User: The target is a putative LuxR-family regulator from Streptomyces.

Target sequence: MSSALLVPPPYRELRGTGADVVVLRCEDPAESFAVLLKAMGPMSAPVIVVSPRRDAETVVEVFRGGAGYLVDGDYCTCMLSSAVVAATVGHTYFSPVACAAIRDAARHLPGHGEERERLRSLLSPRERQIMELLSTGLGAQEIGLRLSLSEKTVRNNLSNIYAKLDARGGTEAVLRWLGAAPGVRV

Starting binder: GKKTKTYELEITNILKSGEVHITPFEFELPEDLPDGALITFKWTVNGKEYEVALAKSVLKRPFRLAIIEQ

This is the structural model for those sequences.
Amino acid sequence: MSSALLVPPPYRELRGTGADVVVLRCEDPAESFAVLLKAMGPMSAPVIVVSPRRDAETVVEVFRGGAGYLVDGDYCTCMLSSAVVAATVGHTYFSPVACAAIRDAARHLPGHGEERERLRSLLSPRERQIMELLSTGLGAQEIGLRLSLSEKTVRNNLSNIYAKLDARGGTEAVLRWLGAAPGVRV
Amino acid sequence: GKKTKTYELEITNILKSGEVHITPFEFELPEDLPDGALITFKWTVNGKEYEVALAKSVLKRPFRLAIIEQ
């Protein structure tokens, strides 16, 4: 049995629905997707964007928000099925034109050298030591043992590091440090 | 070969720009379906047809798909 629920913008009721996958079809994902993400919050269902927009800026913005992307006229019903399946297992799916947009944008990203040098310059030498150990999977207590620091001192340093890297926590900090994380949209 | 079983659910709505349609798909799967069976869900929103075919092993119960047209 199925039922329907209409949830008008700004999608206030969407959180309570328990959706497993959200398909957002829109003309301008840069605007519509941001509104949807704000409404759903951090523990939200995965999103698949369907849109006629194919420019790299738009596609990358959606990718940075963690959603899949199908370009209108560039996908078949089997691709929508694949996108839904990918979403249920925590992966993202891109139709061919959207995938090409991501690839082309990636070719223009600075290599790890330039961004990594910038991030390294923000951190003190001690903070860099802590980040390197954190990136290997160690917790604050283990880092403290390695560096002869108290756990409290390590956590204080991590707090400063997160602020300097514009990260909300350890996972995001490590991803930015390694150059893998997309930026967060405000 | 493989036996395909189609479950069809038709959702017909005319959405205005900015409206959201959320349609949870709740159903019981027969236990005797082969592992390779595909369950096909079909719906129509604003005259545009959508179709998703999922393997039995992928489905959650209930499975809820939200559709937003803007």

Model: All structures and binding outcomes here are computed, and none has been tested experimentally.

User: I'm curious whether changing the binder's L to Y at position 15 and E to Q at position 19 leaves the target bound more firmly.

Model: No, less firmly, the predictions say. Neither L15 in the binder's first strand nor E19 in its second has a lasting contact with the target, and the mutant cannot be placed reliably, so the contacts don't explain the loss. The starting binder remains the working design.

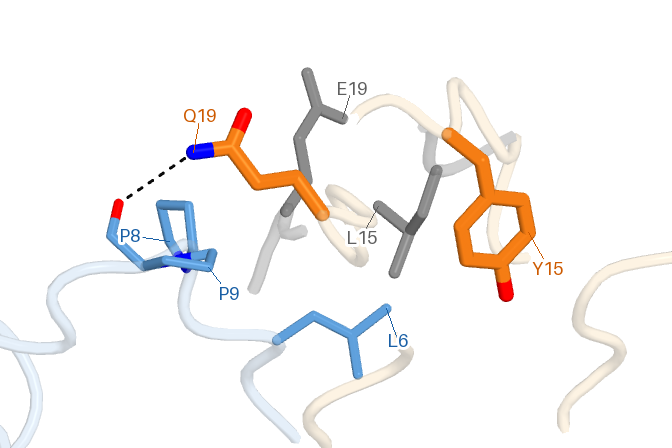
L to Y at position 15 and E to Q at position 19 near target L6, P8 and P9, with old side chains gray, new ones orange and target residues blue. Dashes in these pictures mark polar contacts in a single prediction; the text counts only contacts that most of the models share.

User: Do V to A at position 52, A to V at position 53 and F to W at position 63 push affinity up or down?

Model: Predicted affinity goes sharply down. In the working design, V52 rests against target L80, S81 and V84, the backbone of A53 hydrogen-bonds to target S81, and F63 meets target D20 and T88. The mutant has no dependable bound structure. Alanine may cover that largely nonpolar helix poorly, and tryptophan may be too bulky, but their effects can't be separated.

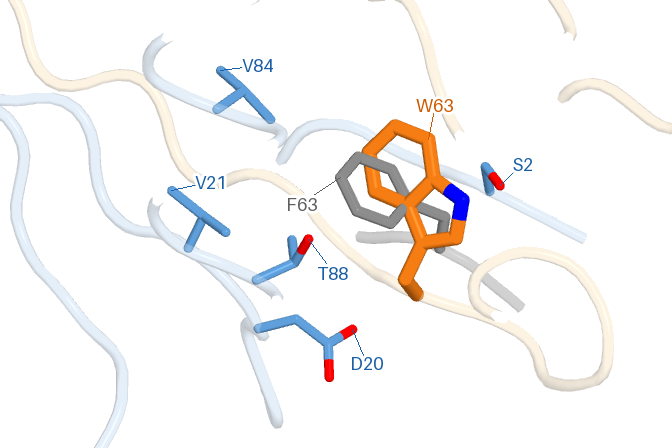
F to W at position 63, with target D20, V21, V84 and T88.

User: Is binding preserved, improved or reduced after E to K at position 19, I to L at position 22 and F to L at position 63?

Model: Reduced, in the model, with the mutant's placement uncertain. Binder E19 has no stable contact to lose, but I22 lies against target L14, and F63 against target D20 and T88. Leucine keeps both positions hydrophobic, so shape may matter, though the charge reversal could also contribute.

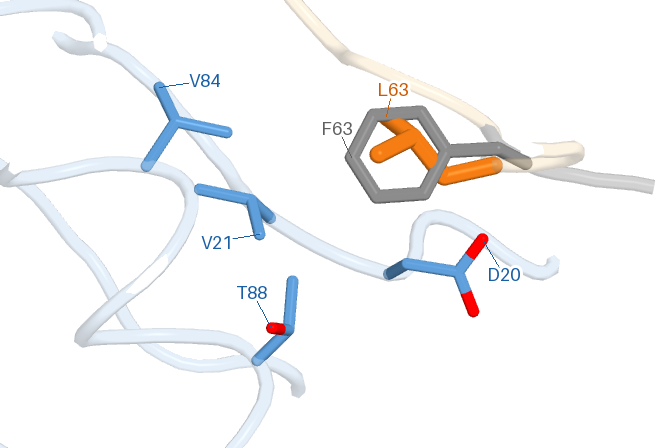
F to L at position 63, with target D20, V21, V84 and T88.

User: What do E to L at position 26, F to I at position 27 and Q to Y at position 70 do to binding?

Model: Nothing notable; predicted binding holds steady. Binder E26 and F27 only graze the target's N-terminus, and their replacements form no lasting contact. At the binder's tip, Y70 gives up glutamine's hydrogen bonds to target Y11 and S32, but leans on S32 and C26 and keeps the backbone bond to target R25. This may be an even trade, and the working design stays.

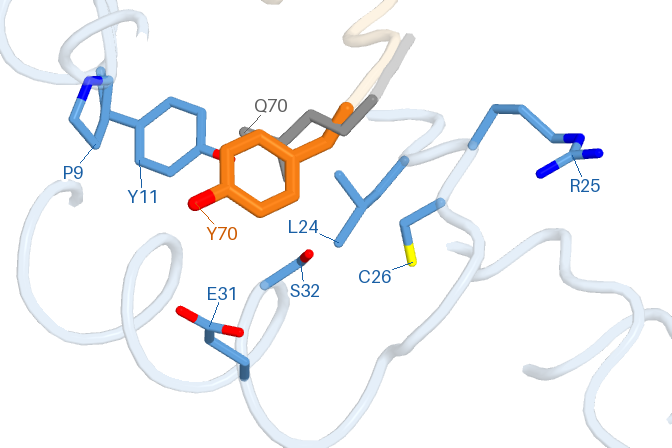
Q to Y at position 70, with target Y11, R25, C26 and S32.

User: Can I order P to N at position 24, R to K at position 64 and Q to F at position 70 without worrying about losing binding?

Model: Going by the prediction, yes: binding should improve greatly, and this mutant becomes the working design. Binder P24 only brushes target A4, whereas N24 pairs backbones with target S3, plausibly because it has the amide hydrogen that proline lacks. K64 keeps its backbone bond to target D20, loses the one to V21, and lies against target A19 instead of G18. F70 trades glutamine's side-chain hydrogen bonds for packing against target Y11, S32 and L36, a patch that seems suited to a nonpolar ring. No single substitution can take the credit.

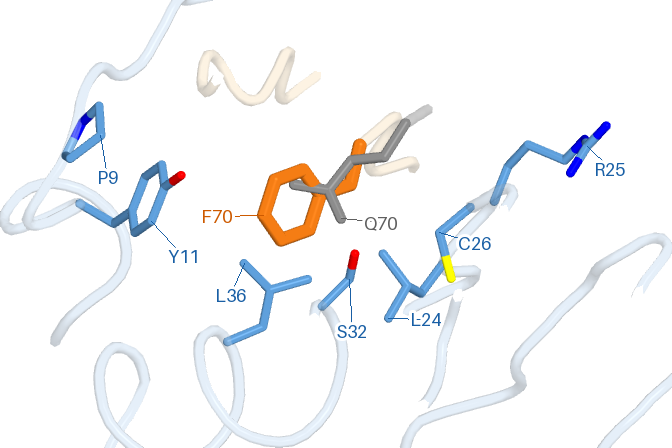
Q to F at position 70, with target Y11, R25, S32 and L36.

User: Do L to I at position 9, E to A at position 19 and F to I at position 63 improve recognition of the target?

Model: No, predicted recognition worsens greatly. Binder I9 loses leucine's contact with target S2, A19 still only skims the target, and I63 touches target D20 as phenylalanine does. Binder Y50 leaves target L80 and hydrogen-bonds to R25, while binder R61 gains a salt bridge to target D20. Lost packing may outweigh the polar gains, but the contacts don't fully explain so large a drop.

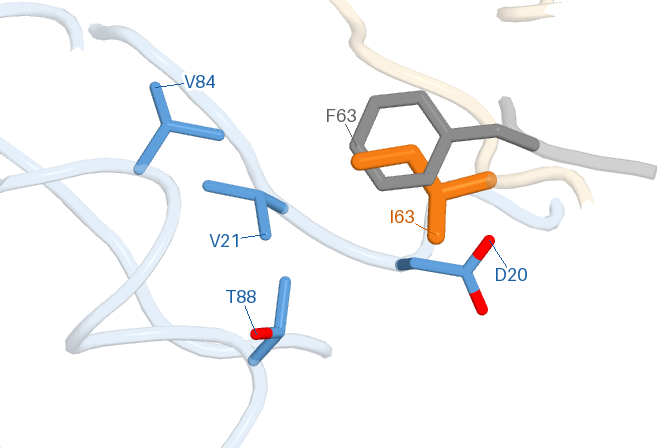
F to I at position 63, with target D20, V21, V84 and T88.

User: Is the target held more firmly with L to R at position 9, V to I at position 52 and I to S at position 68?

Model: No, far less firmly, as modelled. Binder R9 hardly reaches target S2, while I52 keeps valine's contacts with the target helix. S68 retains the backbone bonds to target V23 and R25 but loses isoleucine's packing against target V22 and L24, and binder F70 parts from target Y11. A small polar side chain probably leaves that hydrophobic patch uncovered, although it isn't tested alone.

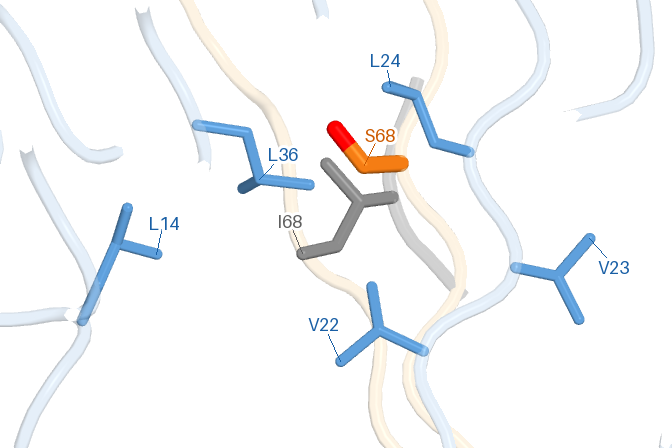
I to S at position 68, with target V22, V23 and L24.

User: Which way do G to R at position 18 and F to Y at position 25 push affinity?

Model: Steeply down, by the computation, which finds no convincing bound arrangement. Both sit in the working design's second strand, where G18 hydrogen-bonds through its backbone to target Y11 and F25 rests on target M1 and S2. Arginine may crowd a spot where glycine fits, or tyrosine's hydroxyl may be poorly accommodated.

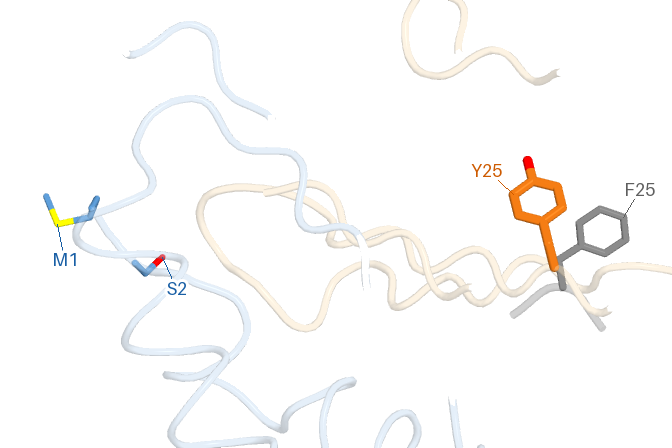
F to Y at position 25, with target M1 and S2.

User: Is binding preserved, improved or reduced following V to E at position 20, F to W at position 63 and L to H at position 65?

Model: Greatly reduced, in the prediction, and the mutant's position is unresolved. In the working design, V20 pairs backbones with target V7 and touches target Y11, F63 meets target D20, and L65 covers target V21. Putting charged or polar groups on nonpolar contacts is probably costly. Tryptophan at 63 again accompanies a loss, again alongside other substitutions.

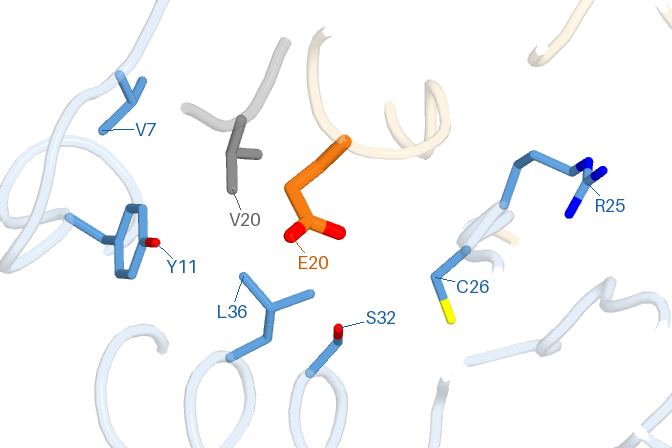
V to E at position 20, with the mutant overlaid on the working design's pose, near target V7 and Y11.

User: What do G to M at position 1 and A to P at position 53 do to binding?

Model: They strengthen predicted binding, and both pass into the working design. Binder position 1 has no lasting target contact either way. In the fourth strand, P53 replaces alanine's backbone hydrogen bond to target S81 with packing against target T77 and S81. The binder shifts, bringing F63 onto target V84 and T88, while binder G18 and V20 release target Y11, and V20 also releases V7. A closer fit of proline's ring to the helix is the likelier cause, though it isn't isolated.

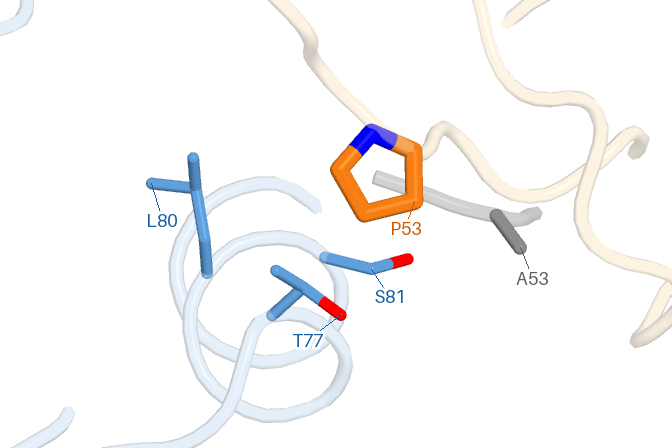
A to P at position 53, with target T77, L80 and S81.

User: Can I order L to F at position 15 and I to L at position 68 without losing binding?

Model: Yes, binding is expected to hold steady, so the working design is unchanged. Binder F15 merely grazes target P10. L68 keeps isoleucine's backbone bonds and its contacts with target L14 and L24, exchanging target V22 for Y11. This patch apparently accepts either branched hydrophobic side chain.

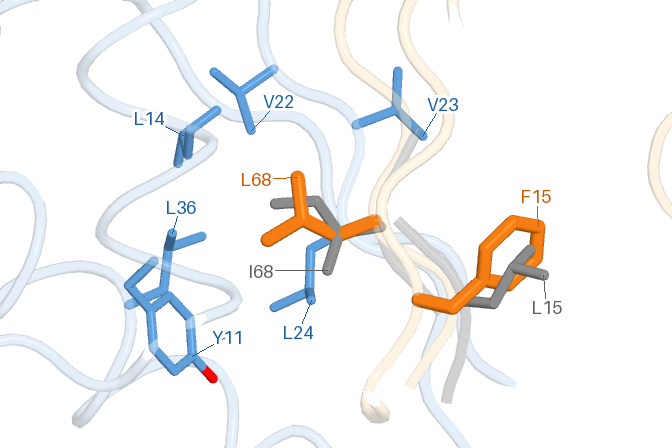
I to L at position 68 and L to F at position 15, with target Y11, L14, V22 and L24.

User: Do L to F at position 15, D to E at position 35 and E to D at position 69 confer better recognition?

Model: No, computed recognition is essentially unaffected, and none is kept. Binder F15 again skims target P10, and loop position 35 makes no stable contact with either residue. D69 forms a salt bridge with target R25, which E69 scarcely reaches, but binder K48 also comes near that arginine, and the repulsion may offset the gain.

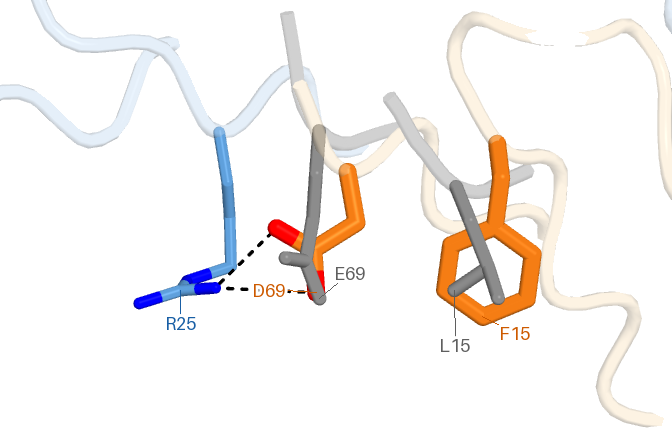
E to D at position 69 and L to F at position 15, with target R25.

User: I'm curious whether K to S at position 64 and I to H at position 68 give a firmer hold on the target.

Model: No, the predicted hold is much weaker, with no trustworthy placement. In the working design, K64 hydrogen-bonds to the backbone of target T17 and pairs with target D20, while I68 sits against target L14, V22 and L24. Serine is probably too short to reach T17, and histidine too polar for that hydrophobic patch.

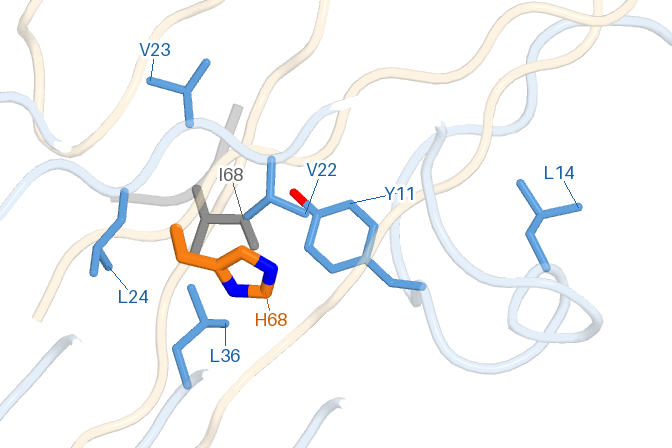
I to H at position 68, with target L14, V22 and L24.

User: Do K to L at position 64 and A to I at position 66 raise or lower affinity?

Model: They lower modelled affinity greatly. Binder L64 keeps the backbone pairing and touches target A19, but loses lysine's hydrogen bond to target T17. I66 keeps alanine's backbone bonds and adds contacts with target T17 and A19. The binder shifts, regaining its earlier contacts with target V7 and Y11, while P53 leaves target S81 and F63 leaves target V21 and V84. The extra bulk at 66 may lever it away from the helix.

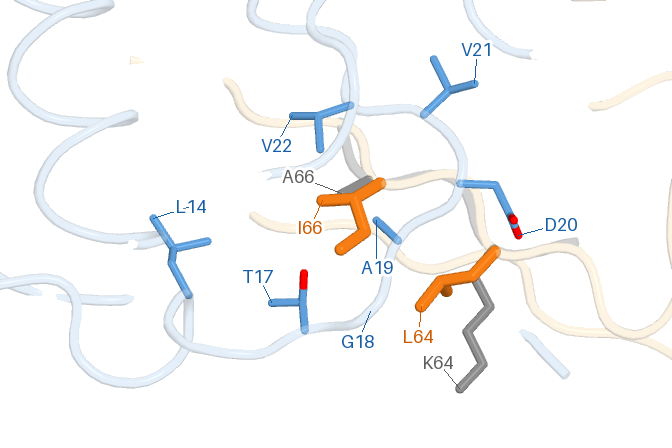
K to L at position 64 and A to I at position 66, with target T17, A19, D20 and V21.

User: Is binding preserved, improved or reduced by L to Y at position 54, S to L at position 57 and L to I at position 65?

Model: Predicted binding is much reduced. Binder Y54 touches target V84 as leucine does, and L57, in the binder's helix, makes fuller contact with target V85 than serine. However, I65 hardly reaches target V21, which L65 covers, and binder P53 loses target S81. Larger side chains may prop the surfaces apart, or isoleucine may fit V21 poorly.

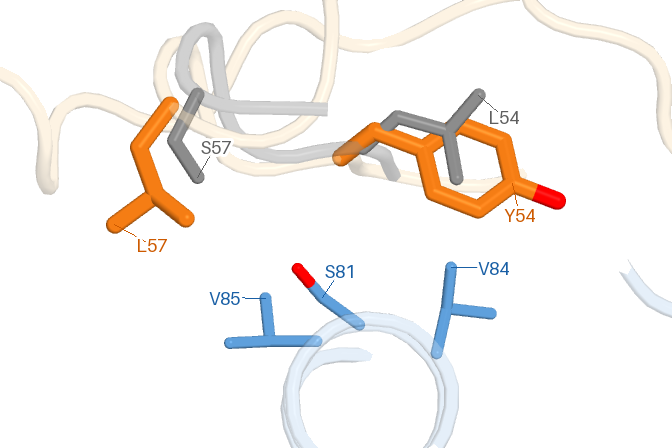
L to Y at position 54 and S to L at position 57, with target S81, V84 and V85.

User: What do I to F at position 14 and K to S at position 64 do to binding?

Model: They weaken predicted binding greatly, leaving no reliable bound structure. Binder I14, in the first strand, rests on target P10, where a phenyl ring may not fit. Serine at 64 again accompanies a large loss, consistent with a need for a long polar side chain, though it never appears alone.

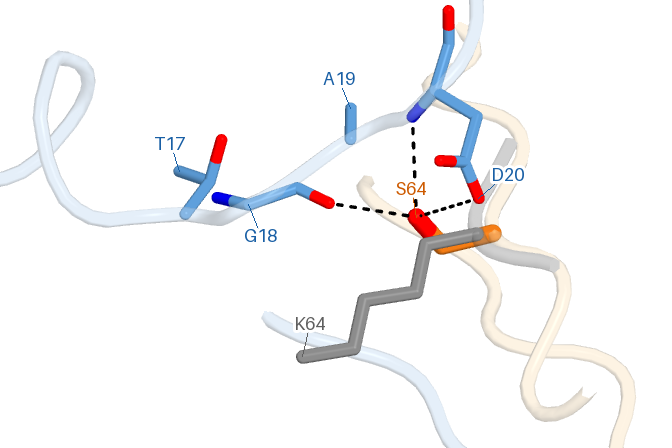
K to S at position 64, with target T17, G18, A19 and D20.

User: Which design comes out best?

Model: The working design, predicted to bind far better than the start through a confidently modelled interface. It carries G to M at position 1, P to N at position 24, A to P at position 53, R to K at position 64 and Q to F at position 70.

Final binder: MKKTKTYELEITNILKSGEVHITNFEFELPEDLPDGALITFKWTVNGKEYEVPLAKSVLKRPFKLAIIEF

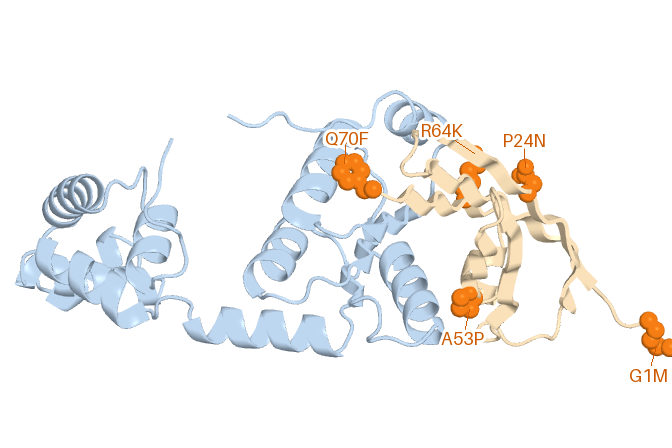
The whole final complex, with the target pale blue, the binder pale orange and side chains that differ from the start as orange spheres.

User: What does this target want from a binder?

Model: The predictions favor a strand that pairs backbones with target D20, V21, V23 and R25 through binder positions 64, 66, 68 and 70. Along it, they favor phenylalanine at 63 against target V21, V84 and T88, lysine at 64 reaching target T17, leucine at 65 over target V21, and a small alanine at 66. Position 68 suits isoleucine or leucine against target L14 and L24, and 70 suits phenylalanine against target L24 and S32.

Beside that strand, binder V52, P53, L54 and V58 provide compact nonpolar cover for the target helix from T77 to V85, while binder I14 and V20 meet target P10 and E13.

Since the substitutions come in groups, the cautions are inferences. The predictions argue against polar residues at 65 or 68, replacing F63, serine or leucine at 64, and added bulk at 54, 57 or 66. An extra salt bridge to target R25 brings no evident gain.